# Side-chain changes in a minibinder designed against SufE

A tyrosine on a β-strand stood out in the largely helical site chosen on the Bacteroidota cysteine desulfuration protein SufE, offering both a ring to pack against and a hydroxyl for hydrogen bonding. The starting binder, 94 residues long, met this site mainly through its third helix. All structures and binding outcomes described here were computed rather than measured.

Target sequence: MNNIELKAKQIEDEFAIFDDWMDRYNILIDKARNLEPLDPKYKTPQYLINGCQSQLWLYCENKDGRLFCKADGDAIITKGMAAIVLELVNGEPLQDIINYNFEVFDIIGLHSHLSPTRSNGLRSLIKQVKLYAEAYLLKNINDDKQR

Starting binder sequence: MKSKKESKKEIKKAFKKFKKLVKASPDLTDLQKKQLIKEVEKVAFIDDDDLEERAQRAITLNIALFQGYEKDESYKKMIKNLLLIVKLKKEINQ

Folding the sequences together gives this model.
């Protein structure tokens, strides 16, 4: 079990404490409120997530083969979903992120309580995180070959 | 509104500027330059239903290759031209 899967288990346990969906929504809201502010220099069009009706920015950088992402948005539930994705992927190896399927969101029942628009936004966010991981992995391979 | 012909001409101009900036970059290997130009060329000149995916891949690669250079004026011009290409391609597809 890799570290992403361990983090996912911890998130499942966090949501499992509460039976009521309103309490589970409060977990999302709290995570959104605790999300570190995104530097305004990243609130430009190249960092916008395509497929979100609300504004959601994502910036990811590579450090020693591990991905570090920051996000911000103008809708609290979308921001909360981003916070979960960031908890899962930040500090993790690029290949592990590419291989992870984010089934935690199905397990905590989030899809059944999200609007179609919010579900599409989450899917777009996960896809964009994987695009960053893939781009950095390609960059690392090209740097090694050029050496 | 720009005609389709005018937009295609502007796309070619923006791609030429983008390619010149990439080729002049002191911070990319030859392989990285070729790959970035190839991905943006696909955005500019392929007409199919996968535009959104190609655009996101090209933009993400541009960002990744220039990690740490966000304030560099040459990089800012690269991104500006790429975003213009994407905008114009989306307008043609409407």
């Amino acid at each position: 079990m890799n570290n992403i899967e361990l983090k996912a288990k911890q998130i499942e346990d966090e949501f499992a404490i509460f039976d009521d969906w309103m309490d589970r929504y409060n977990i999302l809201i709290d995570k959104a409120r605790n999300l570190e502010p995104l530097d305004p220099k990243y609130k430009t069009p190249q960092y916008l997530i395509n497929g979100c009706q609300s504004q959601l920015w994502l910036y990811c950088e590579n450090k020693d083969g591990r991905l570090f992402c920051k996000a911000d948005g103008d809708a609290i539930i979308t921001k909360g979903m981003a916070a979960i994705v960031l908890e899962l992927v930040n500090g993790e190896p690029l290949q592990d992120i590419i291989n992870y399927n984010f089934e935690v969101f199905d397990i905590i029942g989030l899809h059944s309580h999200l609007s179609p628009t919010r579900s599409n936004g989450l899917r777009s966010l996960i896809k964009q995180v994987k695009l960053y991981a893939e781009a950095y992995l390609l960059k690392n391979i090209n740097d090694d070959k050029q050496r | 509104m720009k005609s389709k012909k005018e937009s295609k001409k502007e796309i070619k101009k923006a791609f030429k500027k983008f390619k010149k900036l990439v080729k002049a970059s002191p911070d990319l290997t030859d392989l990285q330059k070729k790959q970035l130009i190839k991905e943006v060329e696909k955005v500019a000149f392929i007409d199919d239903d996968d535009l959104e995916e190609r655009a996101q891949r090209a933009i993400t690669l541009n960002i990744a290759l220039f990690q740490g250079y966000e304030k560099d004026e040459s990089y800012k011009k690269m991104i500006k031209n790429l975003l213009l290409i994407v905008k114009l391609k989306k307008e043609i597809n409407q």

Each mutant was made from, and compared with, the best design so far. All changes were in the binder and were carried forward only where stated.

(1) L31D+I59K+I63P+L83W. L31 had grazed target K145 and Q146, I59 and L83 had rested on target Q46, and I63 had nestled among target Q46, Y47, Y59 and Y132. Predicted affinity fell sharply. No reliable binding geometry emerged, plausibly because proline disturbed helix 3 while the new charges replaced nonpolar contacts.

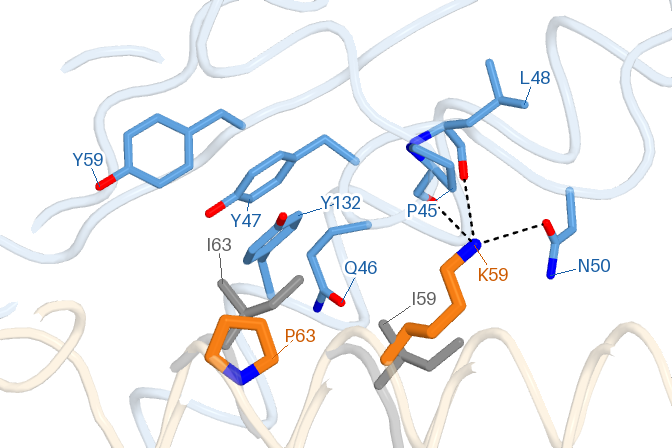
I63P and I59K near target Q46, Y47, Y59 and Y132, with old side chains gray, new ones orange and target residues blue. The close-ups each come from a single predicted structure, whose polar contacts are dashed; the text goes by what most predictions agree on, which may be fewer bonds.

(2) E52D+E53A+Q56F+L65R. Along helix 3, E52 and Q56 had contacted target N50, E53 had formed a salt bridge with target K127, and L65 had lain against target K139. The modeled complex was severely destabilized, and the binder could not be placed with confidence. Losing the salt bridge and bringing arginine near a lysine may both have contributed.

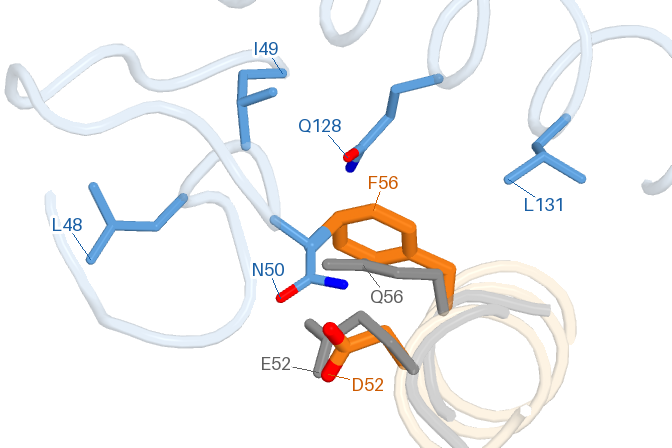
Q56F and E52D near target N50, Q128 and L131.

(3) A14S+A64V+Q67N+L84I. A64, in helix 3, had sat against target A135 and Y136, while the loop residue Q67 had touched target E61 and Y136 and hydrogen-bonded to the N62 backbone. A14 and L84 had no lasting contacts. The mutant was predicted to be a poorer binder. V64 also pressed on target Y132 and K139, and N67 bonded to target Y59 instead, suggesting crowding at 64 or insufficient reach at 67.

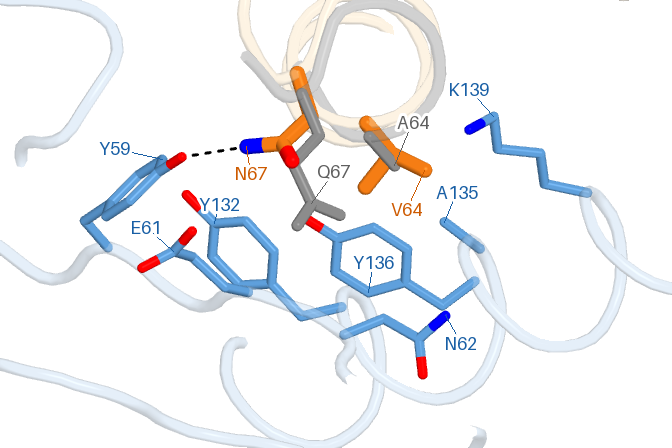
A64V and Q67N near target Y59, N62, A135 and Y136.

(4) E52D+I63V. E52 had hydrogen-bonded to target N50, and I63 had met target Q46, Y47, Y59 and Y132. According to the prediction, this mutant bound about as well as the best design so far. D52 kept its bond, and V63 gave up only Y59, so modest shortening with unchanged chemistry appeared tolerable.

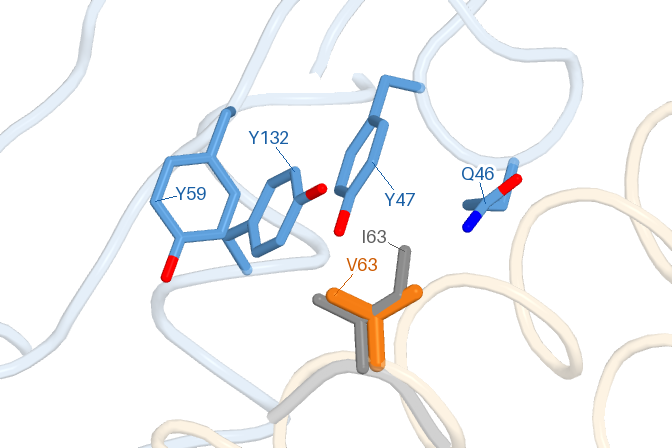
I63V among target Q46, Y47, Y59 and Y132.

(5) L65W+Q67I+I79W+K90T. L65 had touched target K139 and Q67 the target N62 backbone; in helix 4, I79 had met target Q46 and K90 had brushed target N50. Predicted affinity stayed roughly level. W65 lay on target L138 and K139 and bonded to the A135 backbone, I67 moved to target Y59, and W79 retained Q46. Gains around W65 may have offset the lost bond at 67.

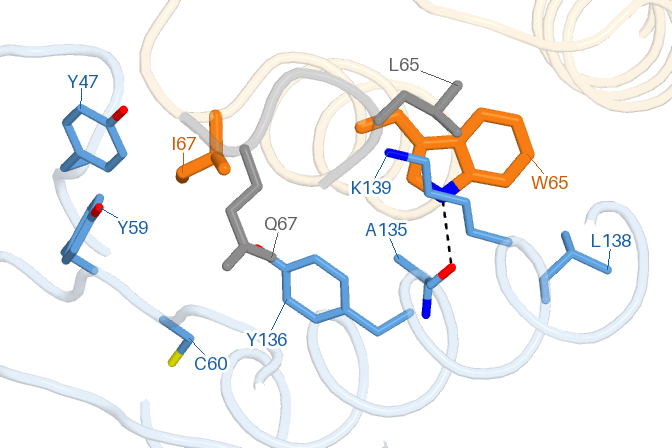
Q67I and L65W near target Y59, A135, L138 and K139.

(6) E52H+Q67I. The original residues had hydrogen-bonded to target N50 and the N62 backbone, respectively. When the pair was modeled, the complex was strongly destabilized. H52 still touched N50 and I67 lay against target Y59 and E61, but both bonds vanished, as did that between binder E70 and target Y59. Packing alone apparently could not replace them here.

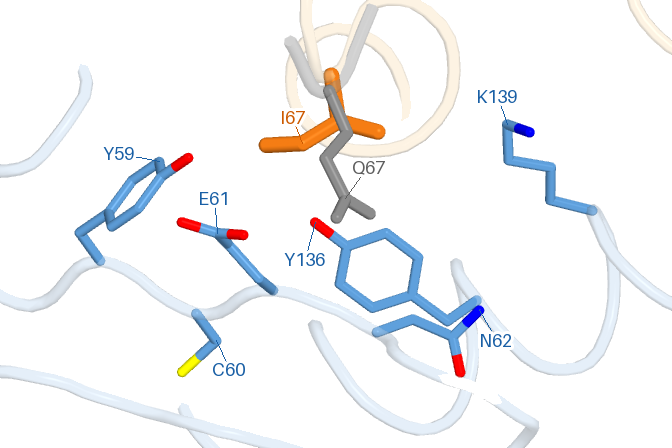
Q67I near target Y59, E61 and N62.

(7) T29Y+L31Q+T60S+A64E. T29 and, faintly, L31 had touched target Q146. T60 had bonded to target Q128 and leaned on L131 and Y132, while A64 had faced target A135 and Y136. The mutant was predicted to be a much poorer binder, with no dependable placement. A charge in the tight space at 64 was a likely cause, although losing the T60 methyl group could also have mattered.

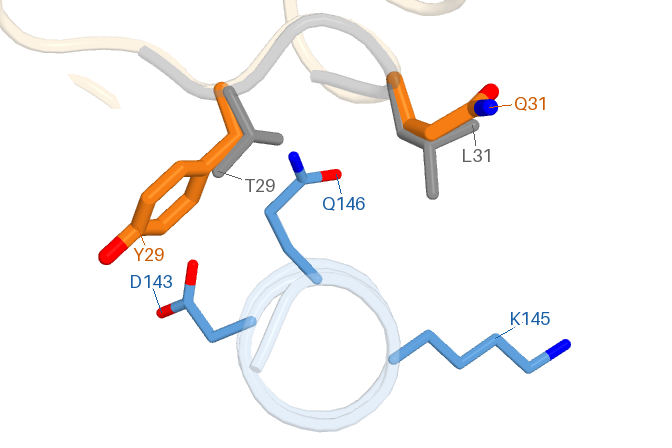
T29Y and L31Q, overlaid on the earlier design's pose, near target D143, K145 and Q146.

(8) E52R+E70S. E52 had hydrogen-bonded to target N50, and the loop residue E70 to target Y59. Predicted binding differed little from that of the best design so far. R52 touched N50 without bonding, S70 made no lasting contact, and the salt bridge from binder E53 to target K127 disappeared. These interactions seemed dispensable, though new contacts from binder Q56 to target Q128 and L131 may have compensated.

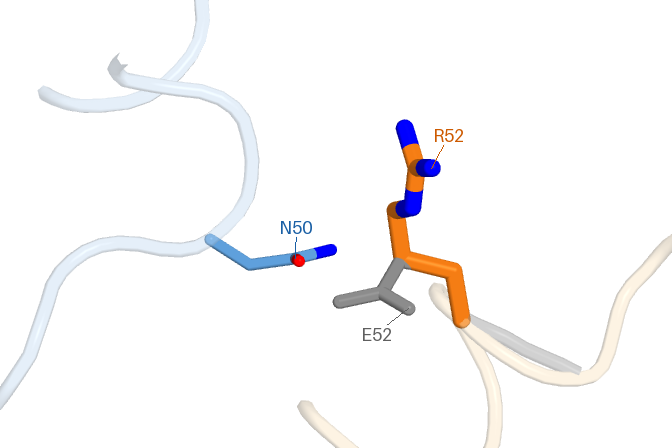
E52R beside target N50.

(9) Q35F+E52K+I63W+A64M. Q35, in helix 2, had rested on target L138, E52 on target N50, and I63 and A64 on the target's tyrosine-rich patch. Computed affinity dropped steeply, and the binder's position became uncertain. Tryptophan and methionine were probably too bulky for the closely fitted face of helix 3.

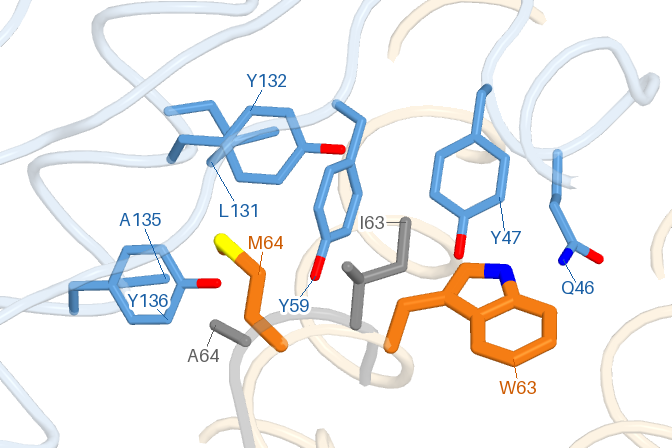
A64M and I63W near target Y47, Y59, Y132 and Y136.

(10) D30T+L65I+Y75H+K90E. L65 had lain against target K139, whereas D30, Y75 and K90 had only skimmed target Q146, Q46/Y47 and N50, respectively. The modeled complex was destabilized. I65 scarcely reached K139 and the other new residues made no stable contact, so several small losses may have added up.

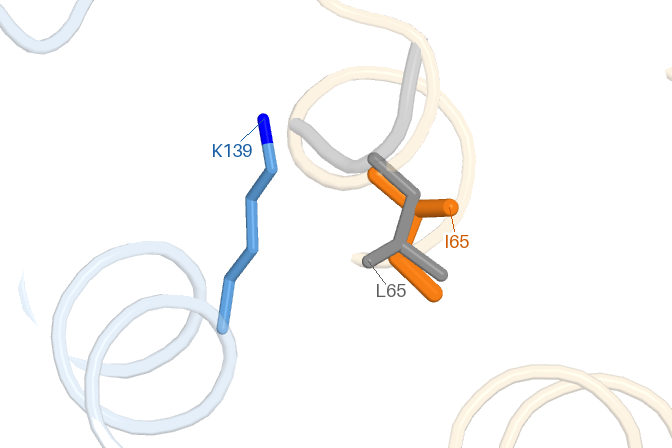
L65I beside target K139.

(11) T29Q+Q67I. T29, in the loop before helix 2, had touched target Q146, and Q67 had bonded to the target N62 backbone. The changes produced a far poorer predicted binder. Q29 retained Q146 and I67 settled on target Y59 and E61, but binder I63 lost target Y59 and Y132. Removing the glutamine anchor, with nothing to compensate, may have loosened the neighboring helix.

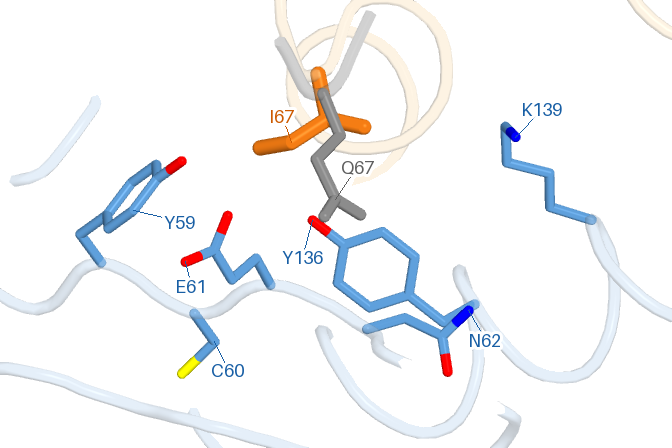
Q67I near target Y59, E61, N62 and Y136.

(12) Q32D+A64D. Q32, in helix 2, had hydrogen-bonded to target D143, and A64 had abutted target A135 and Y136. According to the prediction, the mutant bound far worse than the best design so far. No trustworthy arrangement was found; repulsion from D143 and burial of a carboxylate at 64 were both plausible causes.

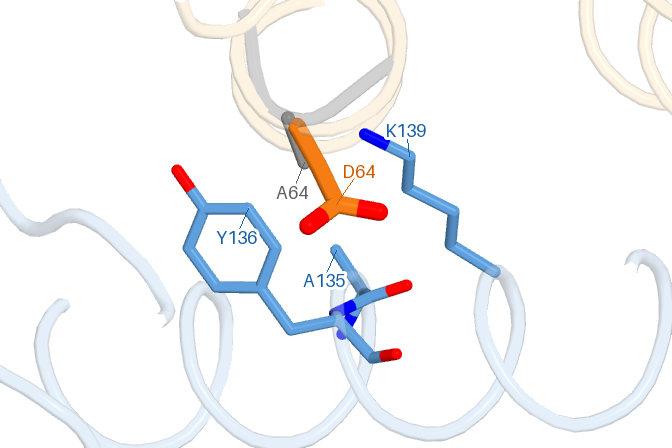
A64D, overlaid on the earlier design's pose, near target A135, Y136 and K139.

(13) Q35P+E53K+R57H+L61H. Q35 had touched target L138, and E53 had paired with target K127. Binder R57 had glanced off target L131, and binder L61 off target A135 and L138. Predicted affinity fell greatly, leaving no well-defined complex. Proline may have distorted helix 2, and K53 may have repelled K127.

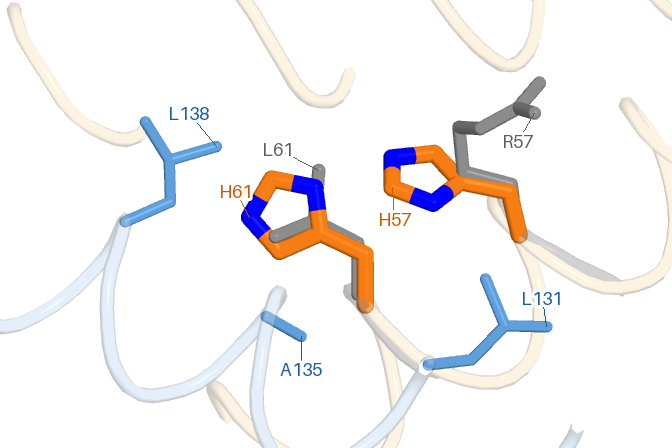
R57H and L61H, overlaid on the earlier design's pose, near target L131, A135 and L138.

(14) Q32N+E70L. Q32 had hydrogen-bonded to target D143, and E70 to target Y59. When these changes were modeled, the complex was stabilized, and both were carried forward. N32 bonded to target N142 as well as D143, L70 rested against Y59, and binder L61 closed onto target A135. The shorter amide may have secured helix 2 better, although its effect was not separated from that of L70.

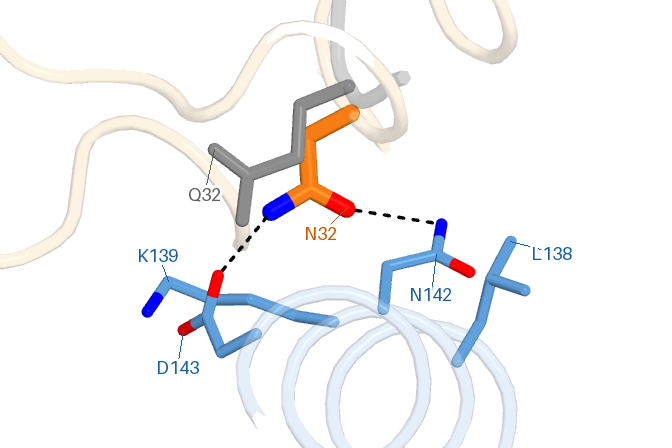
Q32N near target L138, K139, N142 and D143.

(15) D27L+L61Y+L70E+N81D. Binder L61 had touched target A135, and L70 target Y59; D27 and N81 had no persistent contacts. The mutant was predicted to be a better binder and became the best design so far. Binder Y61 spread across target A135, L138 and K139 and hydrogen-bonded to N142. The restored E70 bonded to target Y59 and touched Y42, while L27 and D81 remained unengaged. Tyrosine was a plausible contributor, its ring covering the target helix and its hydroxyl finding a polar partner, but it was not tested alone.

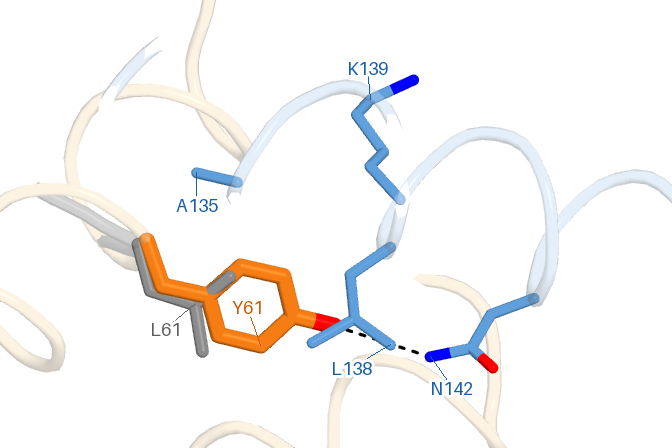
L61Y near target A135, L138, K139 and N142.

(16) L31K+N32D+Y61L+A64V. L31 had by now settled against target N142, K145 and Q146. N32 had bonded to target N142 and D143, Y61 had reached from target A135 to N142, and A64 had faced target A135 and Y136. Predicted binding was worse than for the best design so far. K31 kept only N142, L61 hardly reached A135, and V64 again met target Y132. D32 formed a salt bridge with target K139 but lay near the like-charged D143. Lost packing, repulsion and crowding probably outweighed the new ion pair.

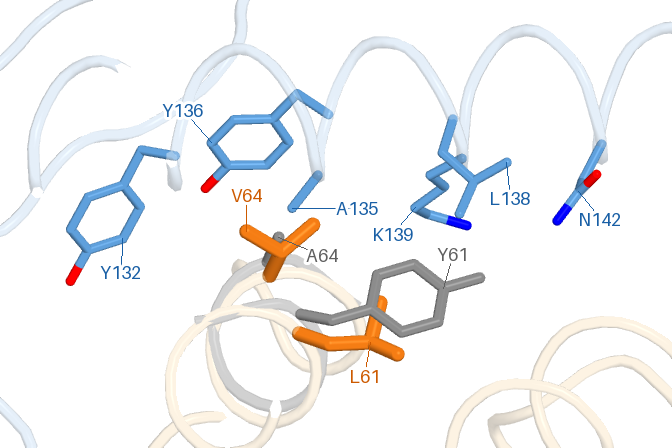
A64V and Y61L near target Y132, A135, Y136 and N142.

(17) R57H+A64L+Q67N+L83Y. R57 had lain on target L131 and paired with E134, A64 had faced target A135 and Y136, Q67 had held the target N62 backbone, and L83 had grazed target P45 and Q46. Computed affinity fell sharply. H57 kept L131 without the salt bridge, L64 extended to target K139, N67 touched only target Y59, and Y83 rested on Q46. Bulk at 64 and lost polar anchors may have unseated the binder, since N32 also lost its bond to target N142.

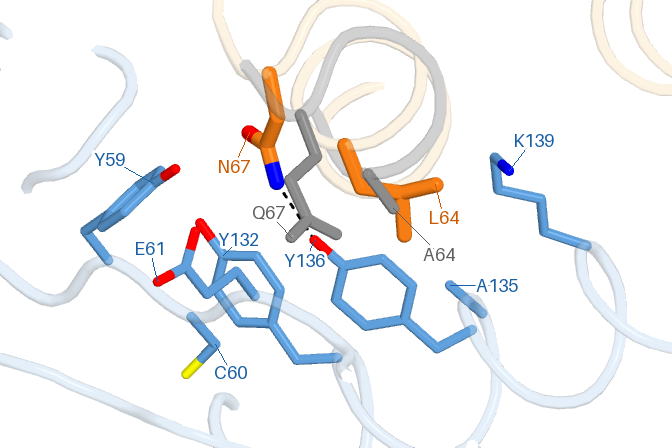
Q67N and A64L near target Y59, A135, Y136 and K139.

(18) L31Y+Q67K. L31 had contacted target N142, K145 and Q146, and Q67 target E61, N62 and Y136. The modeled complex was greatly destabilized. Y31 lost K145 and the backbone bond to Q146, while K67 exchanged the N62 bond for a salt bridge with target E61. Binder Y61 also lost target K139 and N142, suggesting a shift for which the added charge pair could not compensate.

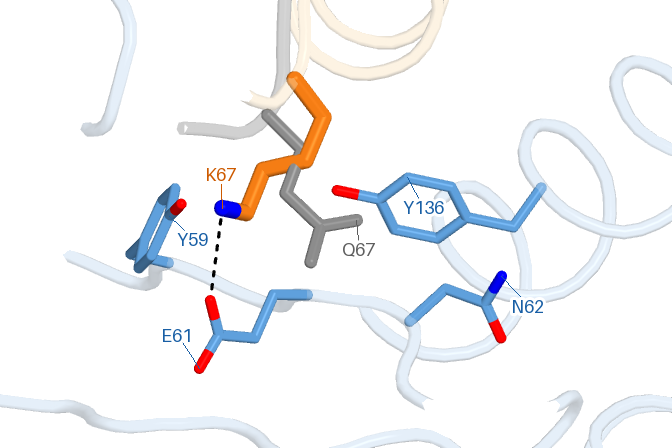
Q67K near target Y59, E61, N62 and Y136.

The best design overall was mutant 15, which differed from the start by D27L+Q32N+L61Y+N81D, position 70 having returned to glutamate. It was predicted to bind far better than the starting binder, through a confidently modeled interface.

Final binder sequence: MKSKKESKKEIKKAFKKFKKLVKASPLLTDLNKKQLIKEVEKVAFIDDDDLEERAQRAITYNIALFQGYEKDESYKKMIKDLLLIVKLKKEINQ

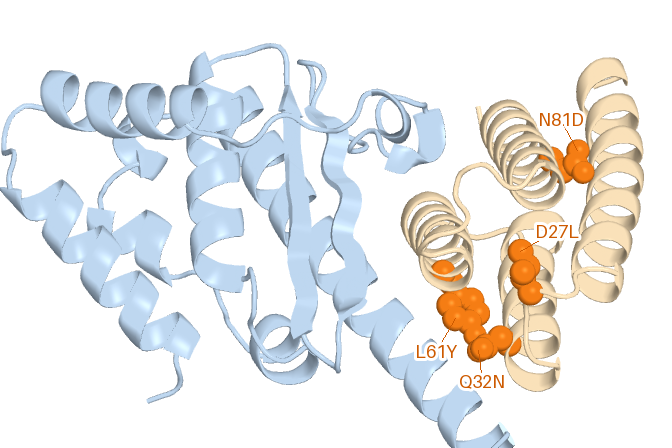
The final complex, with the target pale blue, the binder pale orange and side chains that differ from the start shown as orange spheres.

Because changes were always combined, preferences at single positions remained inferences. The predictions favored a closely seated helix 3, with threonine at binder position 60 beside target Q128, a branched aliphatic residue at 63 among target Y47, Y59 and Y132, and alanine at 64 against target A135 and Y136. Around this core they favored tyrosine at 61 reaching target N142, leucine or possibly tryptophan at 65 against target K139, and neutral amides of suitable length: asparagine at 32 for target N142 and D143, and glutamine at 67 for the target N62 backbone. Binder L31 and R57 added packing and a salt bridge along the same target helix, while binder positions 52 and 70 accepted several chemistries. The predictions disfavored mutants with proline in the contacting helices, an acid at 32 or, in all but one combination, a replacement for Q67, and they disfavored every mutant that put something larger than alanine at 64.